Researcher: The target is a predicted nucleotidyltransferase from Carboxydocella: MIKFNKINFQKIKQRLPLTSQIFSRYSEEIIAVYLFGSLVKDNIKPLSDIDLAILFNFKLTQTVMVDLENRIFIELIRFLETEEIDGIVLNYQPISRQFAVLKNKQILYCSDHKKRIDFETGVILSYLDFKPYREEFNREFVRALGGR

The starting minibinder is: DDDEDEEEEEELKKKLYNYQEKLDKLLKLLDEYEDLAEELEEEEEEDDDDDKPVSPKFIAVPMIIPIIRSVLRILLRKIRELYDKQ

A model of the two together, with the target as the first chain:
């Protein structure tokens, strides 16, 4: 059993681009893999996780997606030599979580640009409609300026 | 001919690349302004003193977020239209 010490983020940053070699073996199942969170914002702390999100082909069932993520997770632990990986199956996350991934991301792997863009645009549009920030803000903004 | 199809495909890829870069930049900009808006709300709650003048950022940040969201909608529509031409 491999035991891993505290995250060596310099080694991780060097190896992260090479993870595409792992993901490419699943090119029929994976549409894209995103890095997000502290590693993208360059705000790395000793307890920071590697935050990954996998977008699978929607023809797969959620059960199959979770099983594949678990298999990929084991390969990632061995390749990156850390267990401090927070992986999620992006397909069925709530829109707010999906948008949080997309708004500040790095793409580690993509097998199908059209499907990736269809997903991303759909999520962003849904976020803009689902979060009524604009409507509440517009009413308060107009009121503050003395508008009608 | 095959040559015309390859040129059209290459031009489409360039347009999509440019739109994707703009999309990524706008998403990062939205994130930055949403973070600023949260910070301003925290300052407002902690600073209930009527003596302080309204900071310009309390006006500018609320105005910019709706603009970014509107531009995002336009860009997303253009990206979808480009894919529908395929």
């Amino acid at each position: 059993m491999i035991k891993f010490n505290k995250i060596n983020f310099q080694k991780i940053k060097q190896r992260l681009p090479l993870t595409s070699q792992i993901f490419s073996r699943y090119s029929e199942e994976i549409i894209a893999v995103y890095l997000f969170g502290s590693l993208v914002k360059d705000n790395i702390k000793p307890l920071s996780d590697i935050d990954l999100a996998i977008l699978f082909n929607f023809k797969l069932t959620q059960t199959v997606m979770v099983d594949l993520e678990n298999r990929i997770f084991i390969e990632l632990i061995r390749f990156l030599e850390t267990e401090e990986i927070d992986g999620i199956v992006l397909n069925y996350q709530p829109i707010s979580r999906q948008f949080a991934v997309l708004k500040n991301k790095q793409i580690l792997y993509c097998s199908d640009h059209k499907k990736r863009i269809d997903f991303e645009t759909g999520v962003i549009l849904s976020y803009l409609d689902f979060k009524p920030y604009r409507e509440e803000f517009n009413r308060e903004f107009v009121r503050a300026l003395g508008g009608r | 001919d095959d040559d015309e199809d390859e040129e059209e495909e290459e031009e489409l890829k360039k347009k999509l690349y440019n739109y994707q870069e703009k999309l990524d930049k706008l998403l990062k900009l939205l994130d930055e302004y949403e973070d600023l808006a949260e910070e301003l709300e925290e300052e407002e709650e902690e600073d209930d003193d009527d003596d302080k003048p309204v900071s310009p950022k309390f006006i500018a940040v609320p105005m910019i977020i709706p603009i970014i969201r509107s531009v995002l909608r336009i860009l997303l529509r253009k990206i979808r239209e480009l894919y529908d031409k395929q």

Modeller: All the structures and binding outcomes here are computed, and none is measured.

Researcher: Does editing the binder's Asp31 to Tyr and Gln86 to Tyr undermine the starting template?

Modeller: Yes, predicted binding weakens, so neither is kept. Asp31, in helix 1, forms salt bridges with target Lys41 and Lys103, while Gln86, at the tail, has no stable partner. The variant cannot be placed reliably, possibly because tyrosine lacks the charge those lysines attract.

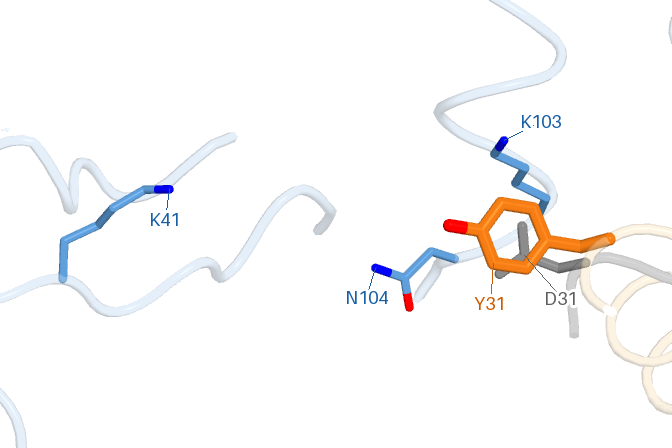
Asp31 to Tyr near target Lys41 and Lys103, with the old side chain gray, the new one orange and target residues blue. Here and below, any dashes link polar atoms that lie close in one sampled model; some don't hold up in repeat predictions, and the text doesn't count them.

Researcher: How does a design with Leu30 to Arg and Met63 to Ala compare?

Modeller: It is predicted to bind far more weakly, and the template stands. Leu30 grazes target Phe99, and Met63, in helix 2, rests against target Phe141. No convincing complex emerges. Adding charge beside one ring or removing bulk beside the other could be responsible.

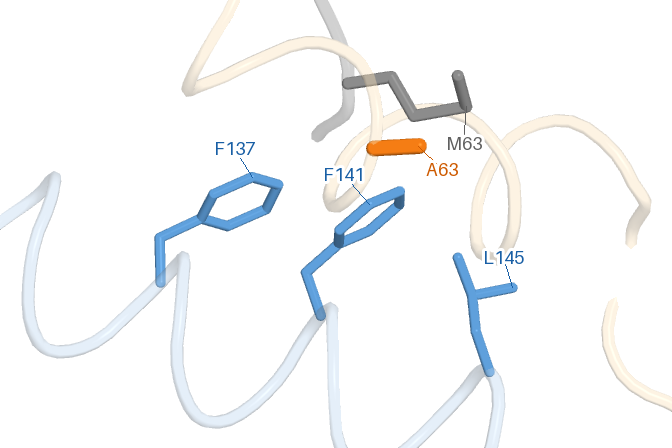
Met63 to Ala, overlaid on the earlier pose, near target Phe137 and Phe141.

Researcher: Are Arg69 to Glu and Tyr83 to Leu, both in helix 2, favourable?

Modeller: Yes, the prediction improves, and both enter the template. Glu69 gives up arginine's hydrogen bond to the target Leu128 backbone, but still touches that residue and pairs with target Lys131. Leu83 keeps tyrosine's contacts with target Lys114 and Ile117 and adds Asp118. Binder Leu16 and Ile79 also settle against the target. Charge matching and closer packing may both contribute.

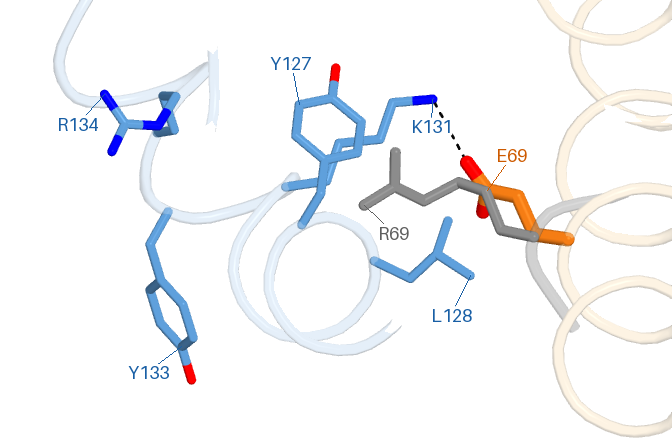
Arg69 to Glu near target Leu128, Lys131 and Arg134.

Researcher: Do Leu27 to Gln and Arg73 to His undermine this template?

Modeller: Yes, severely in the prediction, so both are dropped. Leu27, in helix 1, nestles among target Phe99, Lys103 and Ile124. Arg73, in helix 2, bonds to the target's Leu128 backbone and pairs with its Asp129. The variant's placement is uncertain, plausibly because glutamine brings polarity to a greasy patch and histidine lacks arginine's reach and dependable charge.

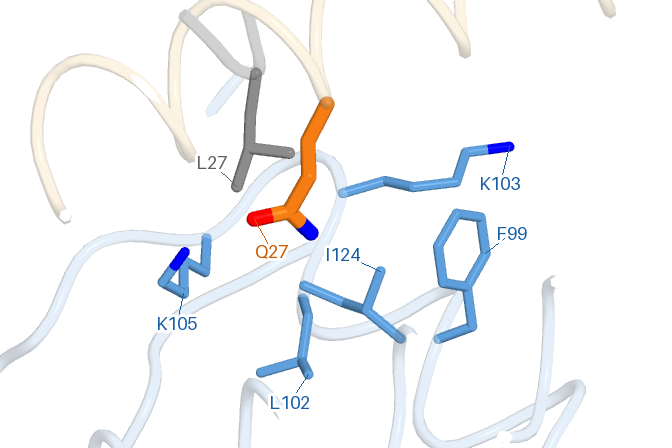
Leu27 to Gln near target Phe99, Lys103 and Ile124.

Researcher: Describe binding with Leu27 to Trp and Leu76 to His.

Modeller: It is modelled as weaker, and the template stays. The binder sits differently, with Trp27 adding target Leu102 to leucine's contacts. In helix 2, Leu76 lies against target Thr121, Ile124 and Leu125. His76 retains only Thr121, touching target Ile117 and hydrogen bonding to Asp118 instead. These gains apparently cannot replace the original hydrophobic fit.

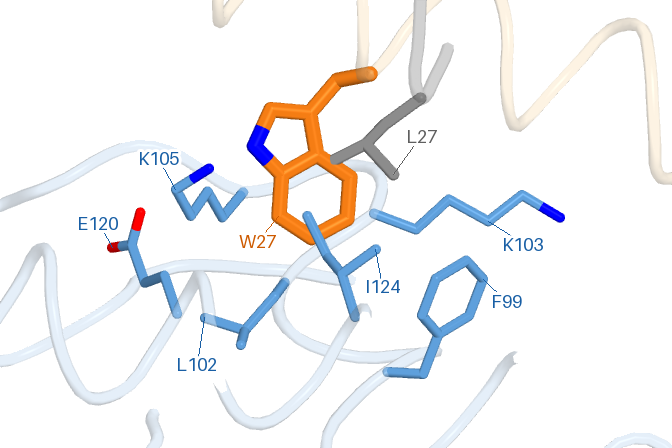
Leu27 to Trp near target Phe99, Leu102, Lys103 and Ile124.

Researcher: Would Pro62 to Tyr and Pro66 to Phe help?

Modeller: Yes, they are predicted to be favourable, and both carry forward. Neither proline holds a steady contact in the template. Tyr62 now meets target Phe137, while Phe66 finds no lasting partner. Aromatic packing may explain the gain, although removing two prolines could also steady helix 2.

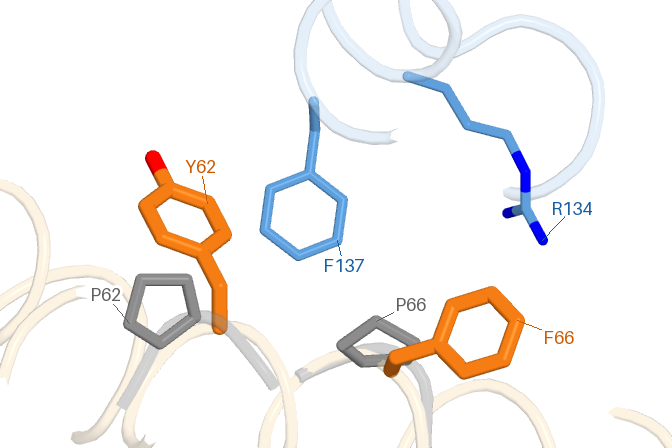
Pro62 to Tyr and Pro66 to Phe near target Arg134 and Phe137, with the old binder overlaid on the new pose.

Researcher: Do Tyr62 to Trp and Leu83 to Met set the template back?

Modeller: No, predicted binding keeps pace, though neither is adopted. Trp62 reaches target Tyr133 as well as Phe137. Met83 keeps target Lys114 and Ile117 but loses Asp118, and binder Arg73 loses its hydrogen bond to the target backbone. The gains and losses may cancel.

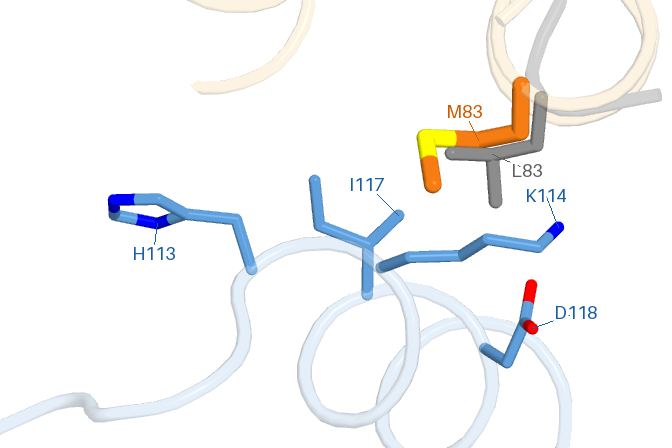
Leu83 to Met near target Lys114, Ile117 and Asp118.

Researcher: How does the design bind with Leu76 to Phe and Leu83 to Asp?

Modeller: Far more weakly, by prediction, so both leucines stay. No reliable arrangement appears. Phenylalanine may crowd leucine's place against target Thr121, Ile124 and Leu125, while aspartate would replace nonpolar packing with a negative charge beside target Asp118.

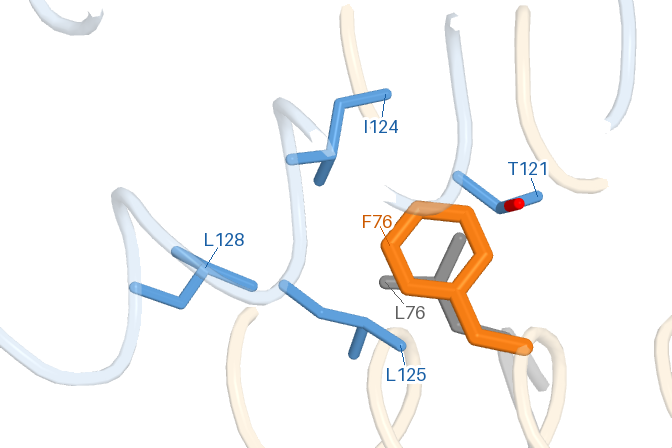
Leu76 to Phe near target Thr121, Ile124 and Leu125.

Researcher: Are Val61 to Ile and Met63 to Phe favourable?

Modeller: They are neutral in the prediction and are not kept. In this template, neither helix 2 position engages the target consistently, before or after editing, so the extra bulk probably has little to press against.

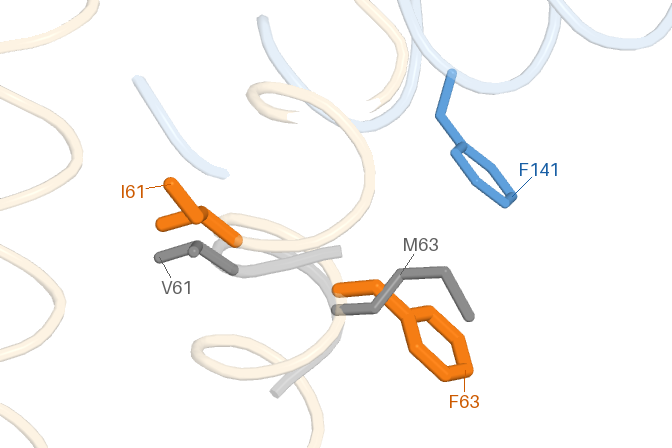
Met63 to Phe and Val61 to Ile, shown with target Phe141.

Researcher: Do Leu76 to Trp and Leu83 to Glu undermine binding?

Modeller: Yes, predicted binding falls sharply, and both are discarded. Again there is no trustworthy complex. Tryptophan may be too large for the site by target Ile124 and Leu125, and glutamate may repel target Asp118. Since bulk and charge again arrive together, their effects cannot be separated.

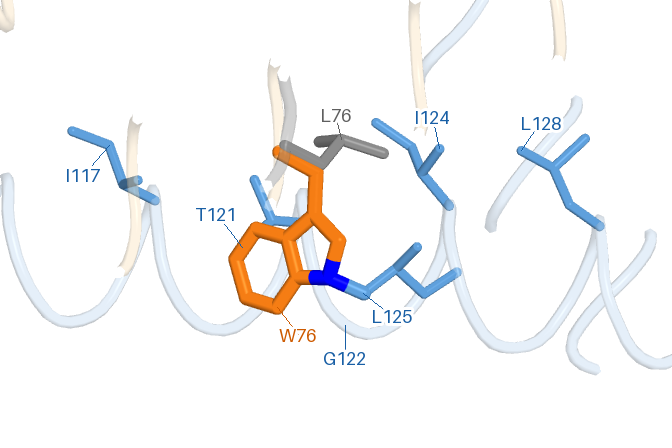
Leu76 to Trp near target Thr121, Ile124 and Leu125.

Researcher: Describe the design with Gln20 to Ser and Leu27 to Ile, both in helix 1.

Modeller: It is predicted to bind more tightly and becomes the template. Ser20 touches target Ile117, as glutamine does. Ile27 keeps target Phe99, Lys103 and Ile124 and adds Leu102, suggesting that its branching suits this patch. Elsewhere, binder Glu34 gains packing against target Tyr127, and binder Gln86 hydrogen bonds to target Lys114. Against that, binder Leu83 loses target Ile117, and binder Asp24 approaches the similarly charged target Glu120.

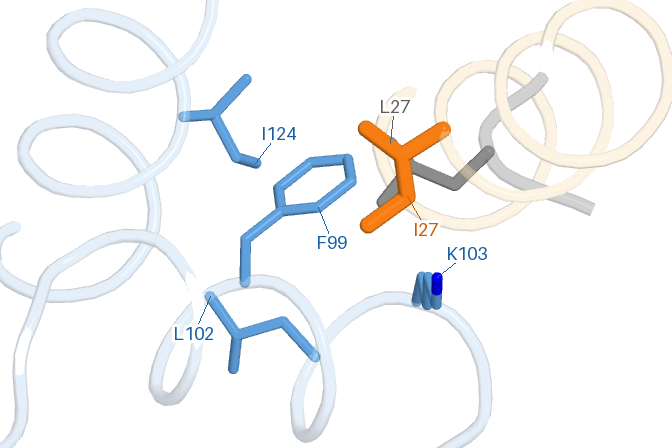
Leu27 to Ile near target Phe99, Leu102, Lys103 and Ile124.

Researcher: Is it favourable to edit Asp24 to Asn and Arg73 to Asn?

Modeller: No, the prediction is unfavourable, and the template stands. In helix 1, Asn24 replaces a salt bridge to target Lys105 with a hydrogen bond. Asn73 loses the bridge to target Asp129 and only skims Leu125 and Leu128. Those attractions seem to outweigh any relief from repulsion by target Glu120 and Arg134.

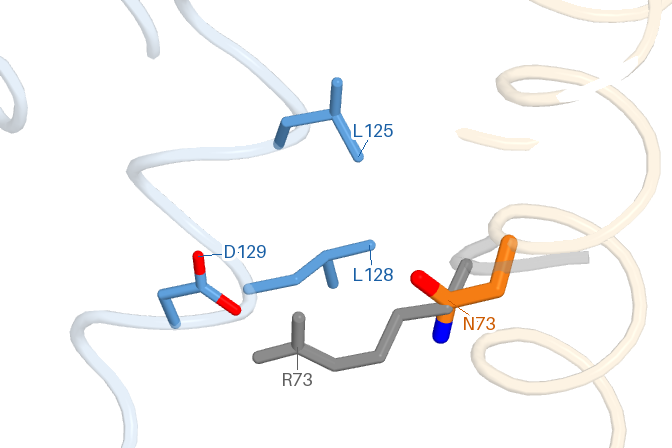
Arg73 to Asn near target Leu125, Leu128 and Asp129.

Researcher: Do Glu34 to Asp and Glu41 to Gln, in helix 1, cost anything?

Modeller: No, computed binding keeps pace, and the template is unchanged. The shorter Asp34 preserves the salt bridge to target Lys131 but exchanges target Tyr127 for Tyr133. Position 41, previously unengaged, hydrogen bonds to target Glu136. Retaining the charge at 34 may be what matters.

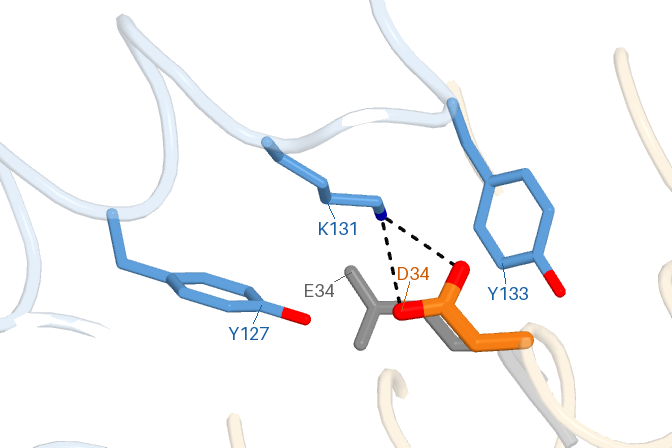
Glu34 to Asp near target Tyr127, Lys131 and Tyr133.

Researcher: How do Arg80 to Lys and Leu83 to Met compare with the template?

Modeller: Expected binding is about the same, so neither is adopted. Arg80, in helix 2, only brushes target Asp118, Thr121 and Gly122, so lysine probably sacrifices little by losing touch. Met83 keeps leucine's contacts, adds target Ile117 and makes a backbone hydrogen bond with target Lys114, without evident benefit.

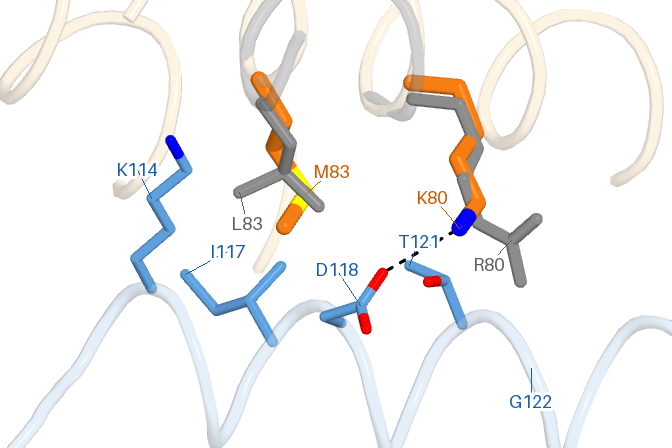
Leu83 to Met and Arg80 to Lys near target Lys114, Ile117, Asp118 and Thr121.

Researcher: Are Leu16 to Gly and Ile27 to Phe favourable?

Modeller: No, they are predicted to be strongly unfavourable and are dropped. Leu16 lightly touches target Lys114 and Ile117, whereas Gly16 makes a backbone hydrogen bond with target His113. Phe27 adds target Glu120 and Val123, but binder Leu23 loses target Ile124 and binder Ile79 loses target Thr121. The contacts alone do not explain so large a fall. Glycine may destabilise helix 1, or the ring may disturb nearby packing.

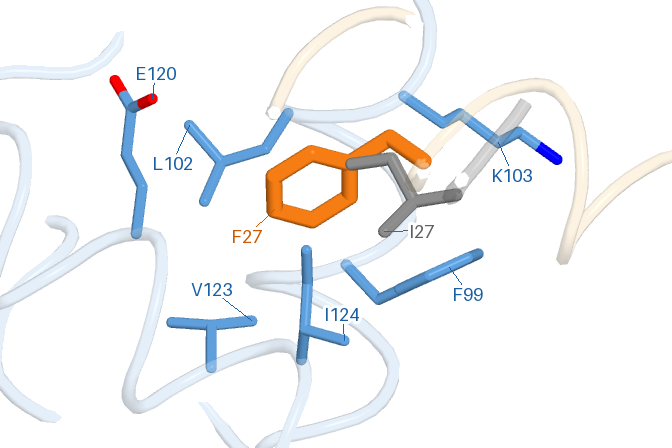
Ile27 to Phe near target Phe99, Glu120, Val123 and Ile124.

Researcher: Do Glu34 to Arg and Gln86 to Glu undermine the template?

Modeller: Yes, modelled binding is much weaker, so neither stays. Arg34 reaches target Tyr133 but loses target Tyr127 and the Lys131 salt bridge, and puts positive charge near target Lys103. Glu86 loses glutamine's hold on target Lys114. Reversing a charge near two lysines is a likely cost, though the tail may contribute.

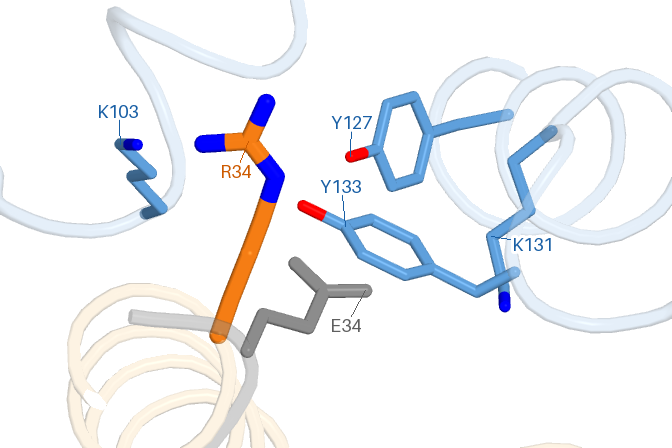
Glu34 to Arg near target Lys103, Tyr127, Lys131 and Tyr133.

Researcher: Describe binding with Glu9 to Asp and Leu83 to Phe.

Modeller: It is predicted to roughly match the template, which is retained. Position 9, early in helix 1, has no regular partner with either acid. Phe83 keeps target Lys114 and Asp118 and adds Ile117, suggesting that this site accepts several nonpolar shapes.

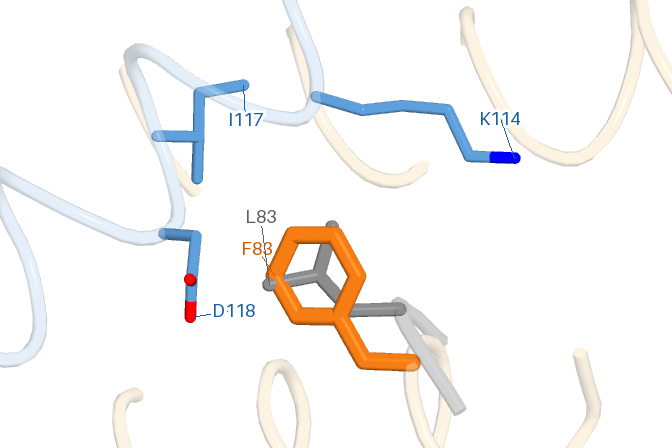
Leu83 to Phe near target Lys114, Ile117 and Asp118.

Researcher: Would Glu41 to Asp and Arg80 to Lys help?

Modeller: They are computed to be neutral and are not carried forward. Neither acid at 41 holds the target, and Lys80 loses only arginine's glancing contacts around target Thr121. Both edits preserve charge at peripheral positions, which probably explains the tolerance.

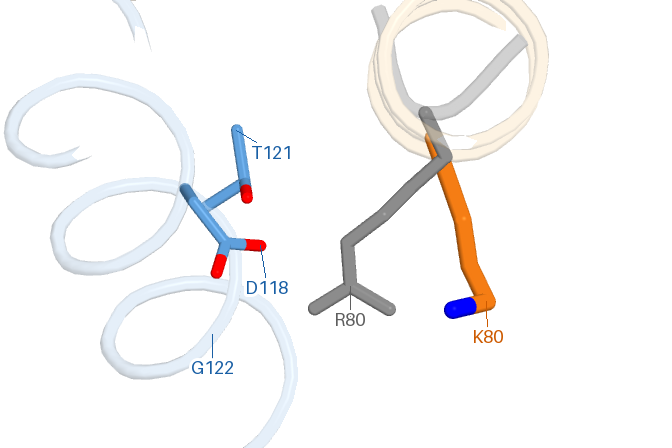
Arg80 to Lys near target Asp118, Thr121 and Gly122.

Researcher: Do Ile27 to Leu and Ile59 to Leu set binding back?

Modeller: Yes, it is predicted to weaken, so both isoleucines stay. Leu27 loses target Leu102, and position 59, in helix 2, loses a faint contact with target Phe141. Binder Glu34 also leaves target Tyr127, and binder Leu72 leaves target Leu128. New salt bridges to target Lys41 and Lys103 apparently do not compensate. This supports isoleucine at 27 without isolating its effect.

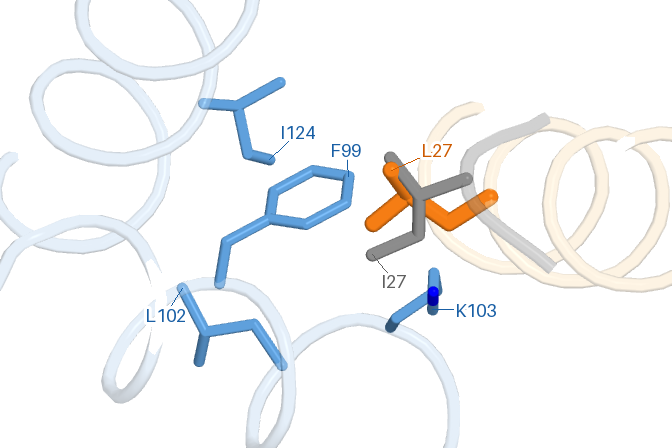
Ile27 to Leu near target Phe99, Leu102, Lys103 and Ile124.

Researcher: Which design is best overall?

Modeller: The one combining Gln20 to Ser, Leu27 to Ile, Pro62 to Tyr, Pro66 to Phe, Arg69 to Glu and Tyr83 to Leu. It has a confidently modelled interface and is predicted to bind far better than the start: DDDEDEEEEEELKKKLYNYSEKLDKLIKLLDEYEDLAEELEEEEEEDDDDDKPVSPKFIAVYMIIFIIESVLRILLRKIRELLDKQ

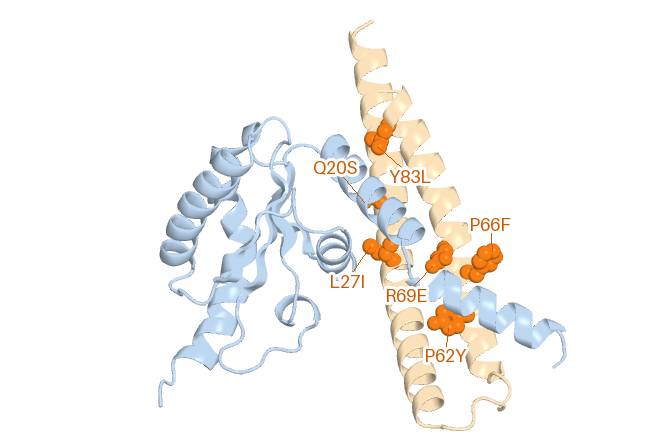
The final complex, with the target pale blue, the binder pale orange and side chains that differ from the start as orange spheres.

Researcher: What does this target want from a binder?

Modeller: The predictions favour medium-sized nonpolar side chains at the centre: Ile27 against target Phe99, Leu102 and Ile124, and Leu76 against target Thr121, Ile124 and Leu125. Binder position 62 suits an aromatic beside target Phe137, while 83 accepts leucine, methionine or phenylalanine.

Around that core, they favour complementary charges: binder acids at 24, 31, 34 and 69 facing target Lys105, Lys103, Lys131 and Arg134, and binder Arg73 facing target Asp129.

Because the edits come in pairs, single-position preferences remain inferences. The predictions argue against large rings or polar side chains at binder positions 27 and 76, acids at 83, glycine at 16, and removing or reversing the charges at 24, 31, 34 and 73.